Mutating a minibinder against an abasic site processing protein

The target is an abasic site processing protein from Bacillaceae, possibly a single domain of it. Its site spans loops, short helical stretches and strands, mixing aromatic side chains with many charged ones. The binder has 64 residues, forming two helices and a tail. All structures and binding changes here are computed by a model, not measured.

Target sequence: MCGRFTLTADAEQLMALFQLSFFPEEYVPRFNISPSQQVLSAVKAAEGYKAGYLKWGLVPFWVKDAKKWKPLINARAESLEEKASFKHLLDKRRCIIFADGYYEWKEKGGKKRPYRIVKQDGKPFAFAGLWDKNDGEAGGLPTCTIITVPANGELGEIHDRMPAIFTVREEIAAWLDKSKPFPEVRPLLKTAPENLFYAYEVSPAVNSPKNESEACIRPAEEE

Starting binder: DEHDRIERLFKRSAAQADAVEALLRRRDLSGRERRRLQRRYRALNRAAHAYYAEGRRMSGRSLD

The predicted pose of the binder on its target:
Amino acid sequence: MCGRFTLTADAEQLMALFQLSFFPEEYVPRFNISPSQQVLSAVKAAEGYKAGYLKWGLVPFWVKDAKKWKPLINARAESLEEKASFKHLLDKRRCIIFADGYYEWKEKGGKKRPYRIVKQDGKPFAFAGLWDKNDGEAGGLPTCTIITVPANGELGEIHDRMPAIFTVREEIAAWLDKSKPFPEVRPLLKTAPENLFYAYEVSPAVNSPKNESEACIRPAEEE
Amino acid sequence: DEHDRIERLFKRSAAQADAVEALLRRRDLSGRERRRLQRRYRALNRAAHAYYAEGRRMSGRSLD
Repeated sequence: MCGRFTLTADAEQLMALFQLSFFPEEYVPRFNISPSQQVLSAVKAAEGYKAGYLKWGLVPFWVKDAKKWKPLINARAESLEEKASFKHLLDKRRCIIFADGYYEWKEKGGKKRPYRIVKQDGKPFAFAGLWDKNDGEAGGLPTCTIITVPANGELGEIHDRMPAIFTVREEIAAWLDKSKPFPEVRPLLKTAPENLFYAYEVSPAVNSPKNESEACIRPAEEE
Repeated sequence: DEHDRIERLFKRSAAQADAVEALLRRRDLSGRERRRLQRRYRALNRAAHAYYAEGRRMSGRSLD
């Protein structure tokens, strides 16, 4: 399950790399982003790509008491069109979620060990996501989910799922284009190629979701 | 009330569909077992969609 990630890049880098037309003033880099938190996301607006915050953990817009629902933090690409929670979002409620690494835990020597997965060049990338909101009903901030796919061979040694990731602006443009129905963009939800990402073991500091220090991304000591 | 009932029915049918989907990922299923689970999976998703549609209608949300 893809349940923790990082976005450590500064605002200027993100705006330039993703050609954003709007960026929230309150943005700060994060080392340990967890479910239920506000996550930096983007959608296509009339003026261009608009960055903003979505709460990670999708709740259907018509639900009256969101506290009684288990928020949906991931959605499997293989079954999006079959699931009632996601099907109605596929054409018009696509988003991206910005990241520059994500965490997975692997059983090793009787312990779960945290790994951080990053691009080889260290640059930011985007998760494919879906979002939901209704101004007249559930209230509160809009919510999102991260779409997952089978992991590639390298990353599959750590965990059998990975986020659907965009590293190319053309893919992001197509995914966020509301004039394209979901069947046209479904092929973009694919496993990342081998050798584009690598994983390294990190300090157990990341195990506490409350720990927001740079220690979370520090390589673990060998031995 | 009726809205609470629809929320519970949607949650239950969606969770049951997810559980059947997990069973369908097992490698040791016979062809008969797989077909039975596939029929159940489809039926649970149909129910979840119906409850979602009812919940949407009860909320008064218009299509955007």

Each variant is compared with the parent sequence, the best design so far.

1. Q: Is E21L+R61W a predicted upgrade for binding? A: No, it is a large downgrade, with no reliable pose. In the parent, binder Glu21 in helix 1 pairs with target Lys83 and hydrogen-bonds to Ser79, which leucine cannot do. The tail's Arg61 lies against target Phe61. Either mutation could be responsible.

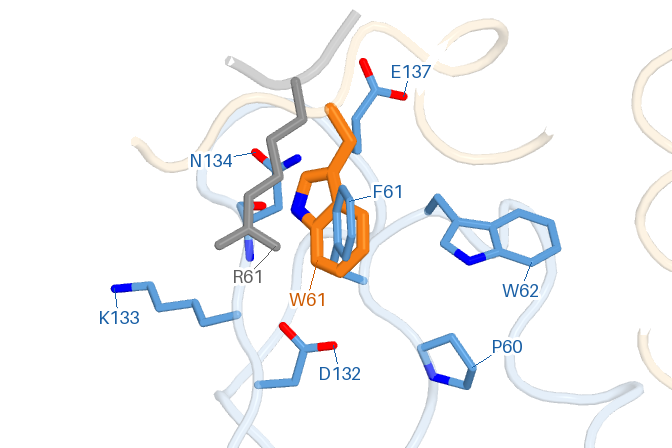
R61W overlaid on the parent's pose near target Phe61 and Trp62, with the old side chain gray, the new orange and target residues blue. Only one of the repeated predictions is pictured each time, with dashes for its possible hydrogen bonds; some don't hold up in repeat predictions, and the text doesn't count them.

2. Q: Does E7M+Y41Q help, hurt or stay neutral? A: It is predicted to hurt badly, and the model cannot place the binder. Binder Glu7 (helix 1) hydrogen-bonds to the backbone of target Lys64, while Tyr41 (helix 2) rests on target Glu82 and Lys83. Losing a polar tip and a ring together may loosen both helices.

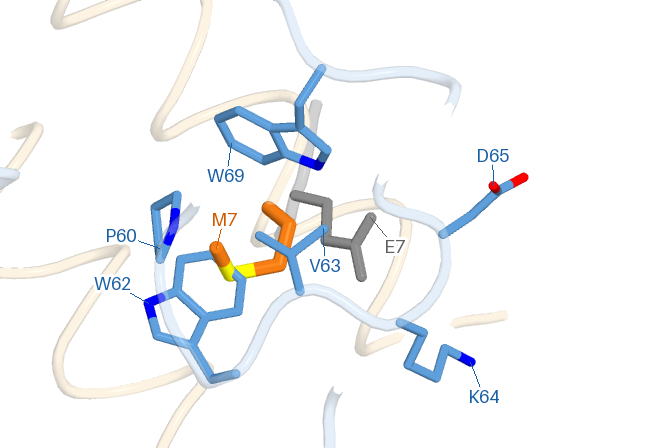
E7M overlaid on the parent's pose near target Trp62, Val63 and Lys64.

3. Q: Would ordering K11Q+A17S+L63F give me a better binder? A: Yes, a better one is predicted, and it becomes the parent. Binder position 11 trades a backbone hydrogen bond to target Lys68 for one to Lys70 and contact with Trp69. Binder Ser17 adds a hydrogen bond to target Lys83. Where the tail's Leu63 had no steady partner, phenylalanine nestles against target Phe61, His88, Leu89 and Arg93, plausibly anchoring the tail. The three mutations share the credit.

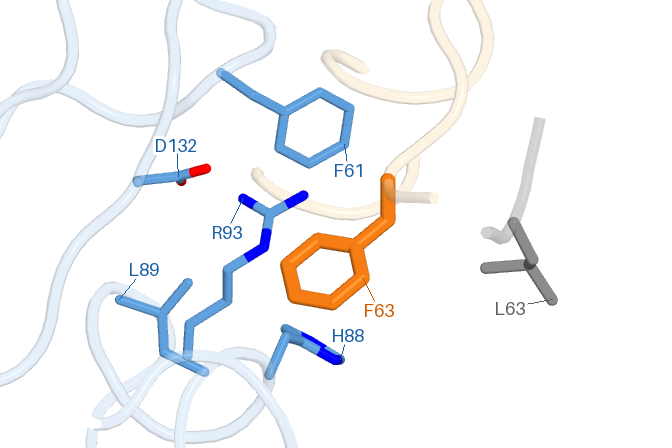
L63F near target Phe61, His88, Leu89 and Arg93, with the earlier binder overlaid on the variant's pose.

4. Q: Can I order Q11K+Y52W without losing binding? A: No, predicted binding drops. Binder Lys11 still touches target Trp69 but lacks glutamine's bond to the Lys70 backbone. In helix 2, Trp52 keeps most of tyrosine's contacts but loses target Pro60. The missing bond or the bulkier ring could be at fault.

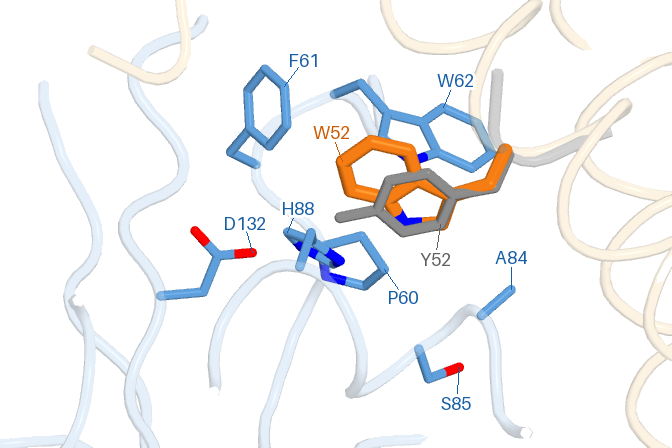
Y52W near target Pro60, Phe61, Trp62 and His88.

5. Q: Does E7R+G55P favour or disfavour binding? A: It strongly disfavours predicted binding, leaving no trustworthy pose. Binder Arg7 reverses a charge beside target Lys64. Binder Gly55 only grazes target Trp62, but proline there may distort helix 2.

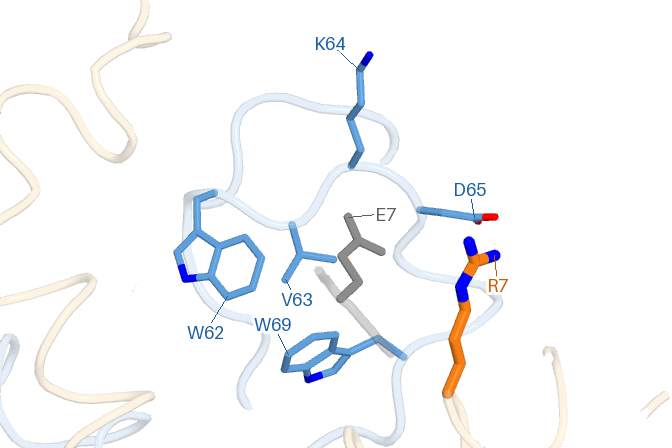
E7R overlaid on the parent's pose near target Trp62, Lys64 and Trp69.

6. Q: Is F10G+R56Q+F63W an upgrade? A: No, it is a steep predicted downgrade, and the pose is uncertain. Glycine removes the binder ring lying on target Trp62, Trp69, Ala84 and Ser85, and tends to weaken helices. That is a likely cause, though binder positions 56 and 63, both touching target Phe61, change too.

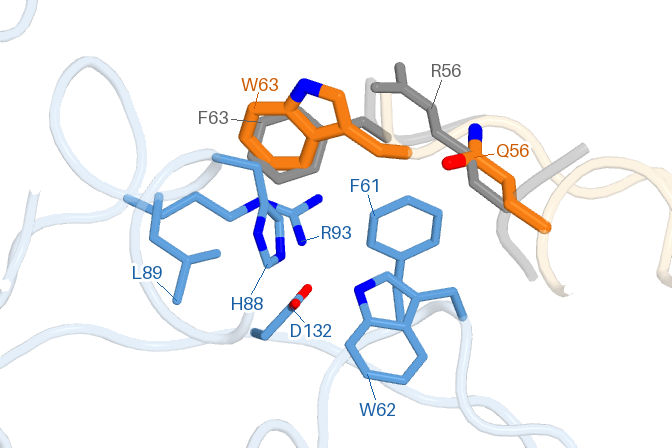
F63W and R56Q near target Phe61, His88 and Arg93.

7. Q: How does E7H+H49Y rate? A: It hurts predicted binding greatly. Binder His7 keeps glutamate's packing but loses the bond to the target's Lys64 backbone. In helix 2, Tyr49 touches only target Ala84, giving up histidine's Glu82 backbone bond and Lys87 contact. Both rings seem poor substitutes for the polar links.

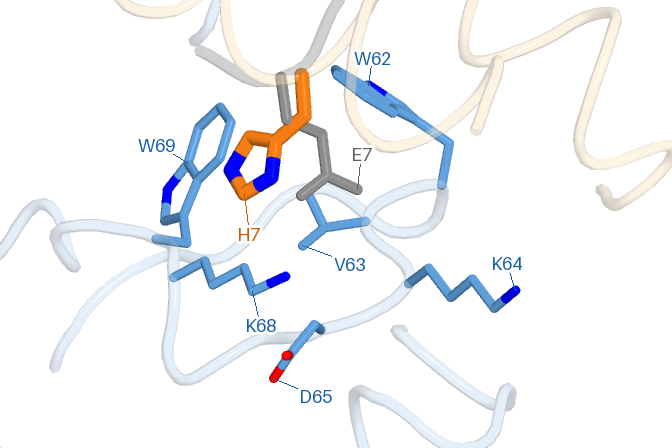
E7H near target Trp62, Val63, Lys64 and Trp69.

8. Q: Would E7W+Y52L give me a better binder? A: No, a far worse one is predicted, without a dependable pose. Tryptophan may crowd binder position 7, while leucine probably covers less of the target patch around Phe61, Trp62 and His88 than binder Tyr52 does.

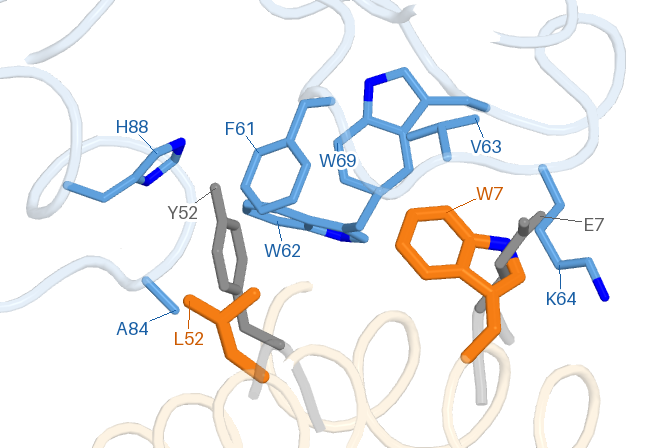
Y52L and E7W near target Phe61, Trp62, Trp69 and His88.

9. Q: Can I order G55M+R61I without worry? A: No, predicted binding falls sharply, although binder Met55 now leans on target Trp62. Binder Ile61 loses arginine's contact with target Asp135 and its bonds to the Phe61 and Val63 backbone. Binder Glu7 and Gln11 also lose their backbone partners, suggesting a shifted fit.

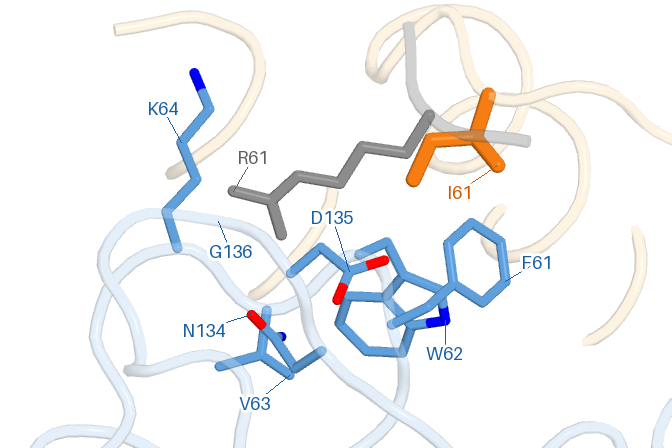
R61I near target Phe61, Val63 and Asp135.

10. Q: What does E7Q+H49Q do for binding? A: It neither favours nor disfavours it in the model, so the parent stays. Binder Gln7 packs less but hydrogen-bonds to the backbone of target Lys64 and Asp65, suggesting that hydrogen bonding matters more here than charge. Binder Gln49 replaces histidine's contacts with a bond to target His88.

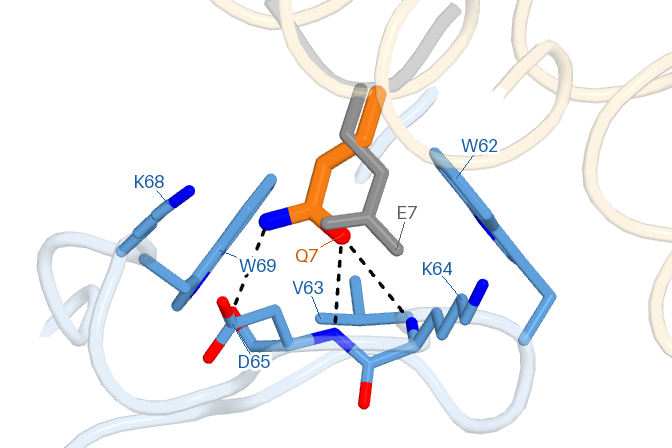
E7Q near target Trp62, Lys64 and Asp65.

11. Q: Is F10Y+Y52F+R61T an upgrade? A: No, it is a major predicted downgrade. Binder Tyr10 gains hydrogen bonds to target Ser85, and binder Phe52 keeps tyrosine's packing. Binder Thr61, however, only brushes target Phe61. Losing arginine may matter, as may burying a hydroxyl at position 10; this variant cannot separate them.

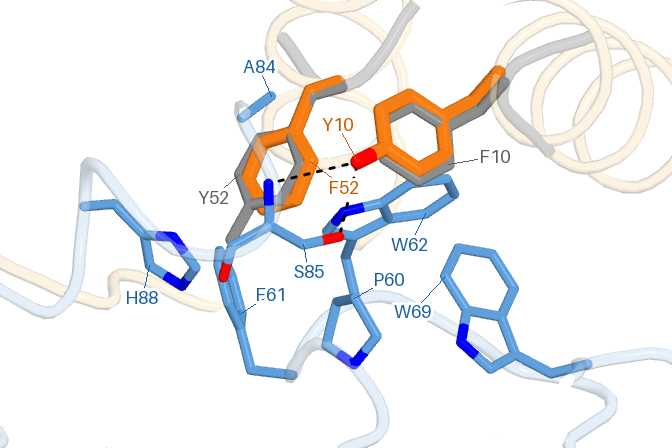
Y52F and F10Y near target Trp62, Trp69, Ser85 and His88.

12. Q: Is H49D+R56V helpful, harmful or neutral? A: It is predicted to help, and becomes the parent. Binder Asp49 exchanges histidine's contacts for a salt bridge with target Lys87. In helix 2, Val56 touches target Trp62 as well as Phe61, arginine's only partner. Complementary charge and a compact nonpolar group plausibly outweigh binder Tyr52's lost contacts with target Pro60 and Phe61, though neither mutation is tested alone.

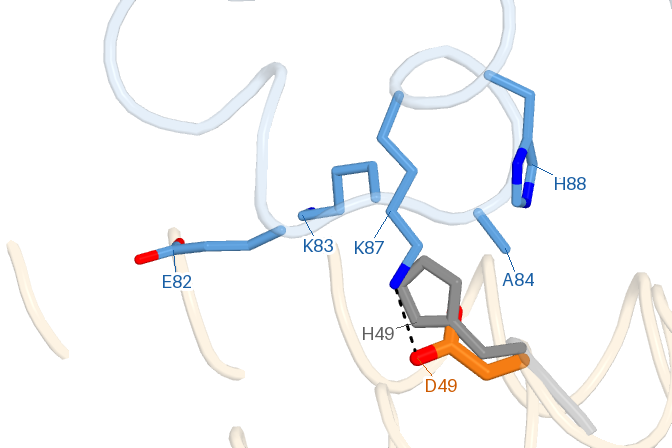
H49D near target Glu82, Ala84 and Lys87.

13. Q: Would A14H+A48L give me a better binder? A: No, an equivalent one is predicted, and the parent stays. Unlike alanine, binder His14 reaches target Leu72 and Phe86 and hydrogen-bonds to Ser85. Binder Leu48 still only skims target Ala84, along with Ser85. Losses elsewhere, including binder Ser17's bond to target Lys83, may cancel the gains.

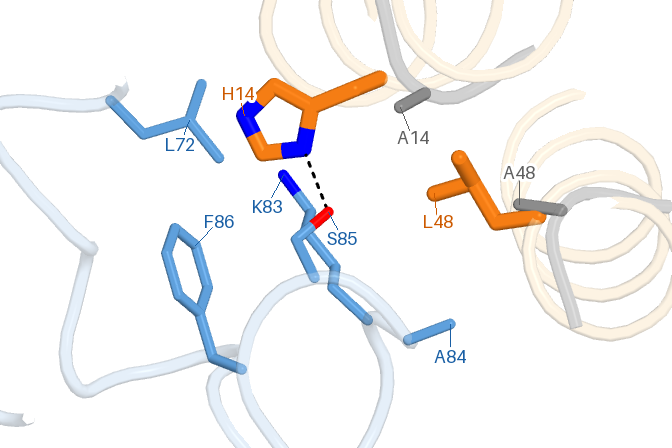
A14H and A48L near target Leu72, Ala84, Ser85 and Phe86.

14. Q: Can I order A14H+A48L+R61K without losing binding? A: Yes, predicted binding holds steady, and the parent stays. Only binder Lys61 differs from the previous variant. It still lies on target Phe61 but lacks arginine's bonds to the target backbone, so those appear dispensable. Length or positive charge may be what counts.

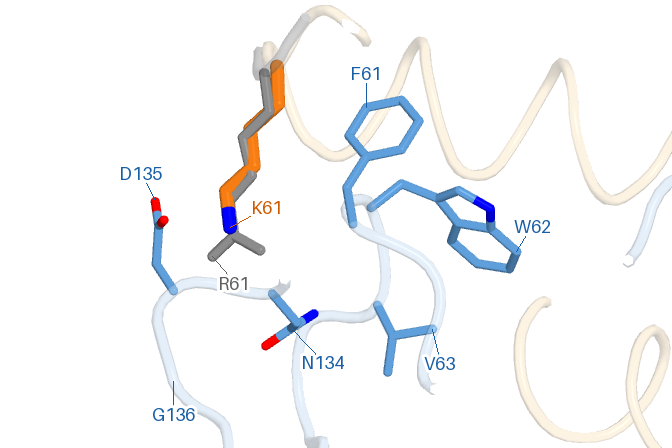
R61K near target Phe61, Trp62 and Val63.

15. Q: Does A14H+Y41F+R61K favour binding or disfavour it? A: It is predicted to do neither, so the parent stays. Binder His14 and Lys61 repeat their contacts. Binder Phe41 loses tyrosine's hydrogen bond to target Glu82 but still rests on Glu82 and Lys83, suggesting that the ring matters more than the hydroxyl.

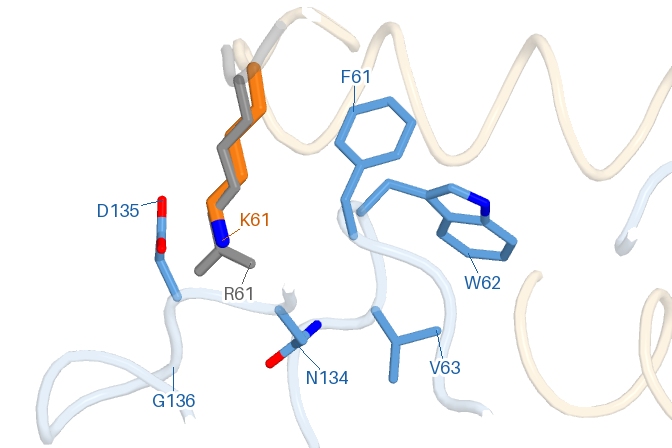
R61K beside target Phe61, Val63 and Asp135.

16. Q: Is D18S+A48L+R61K an upgrade? A: No, it is a predicted downgrade. In helix 1, Ser18 gives up aspartate's salt bridge and scarcely reaches target Lys83. Binder Leu48 and Lys61 were tolerated earlier, which points to the lost charge, although His14 accompanied them then.

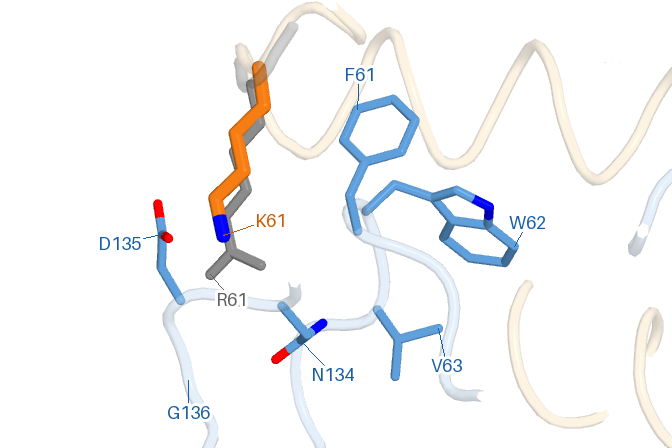
R61K with target Phe61, Val63 and Asn134.

The best design is variant 12, carrying K11Q+A17S+L63F and H49D+R56V. Its predicted binding is far better than the starting binder's, with a confidently modelled interface.

Final binder: DEHDRIERLFQRSAAQSDAVEALLRRRDLSGRERRRLQRRYRALNRAADAYYAEGVRMSGRSFD

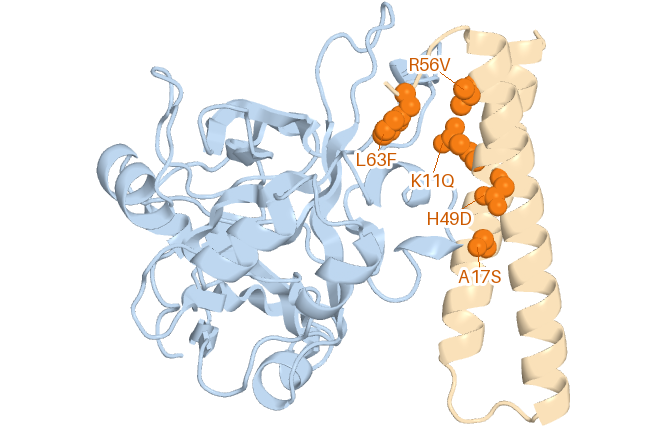
The final complex, with the target pale blue, the binder pale orange and side chains that differ from the start as orange spheres.

The predictions favour a binder that covers the target's Phe61, Trp62, Trp69 and His88 with nonpolar side chains: Phe10, Tyr52, Val56 and Phe63. Around these, they favour binder acids at 18 and 21 facing target Lys83, and at 49 facing Lys87. Binder position 7 suits glutamate or glutamine, and 11 glutamine, both bonding to the target's backbone, while Ser17 adds a bond to target Lys83. Binder position 41 suits an aromatic ring, and 61 arginine or lysine.

The predictions argue against removing the binder's Phe10 ring or the acids at 18 and 21, resizing Tyr52, placing proline or methionine at 55, or putting rings or a positive charge at 7. Extra bulk at 14 and 48 brings no predicted gain. Every variant combines mutations, so these preferences for individual positions remain inferences.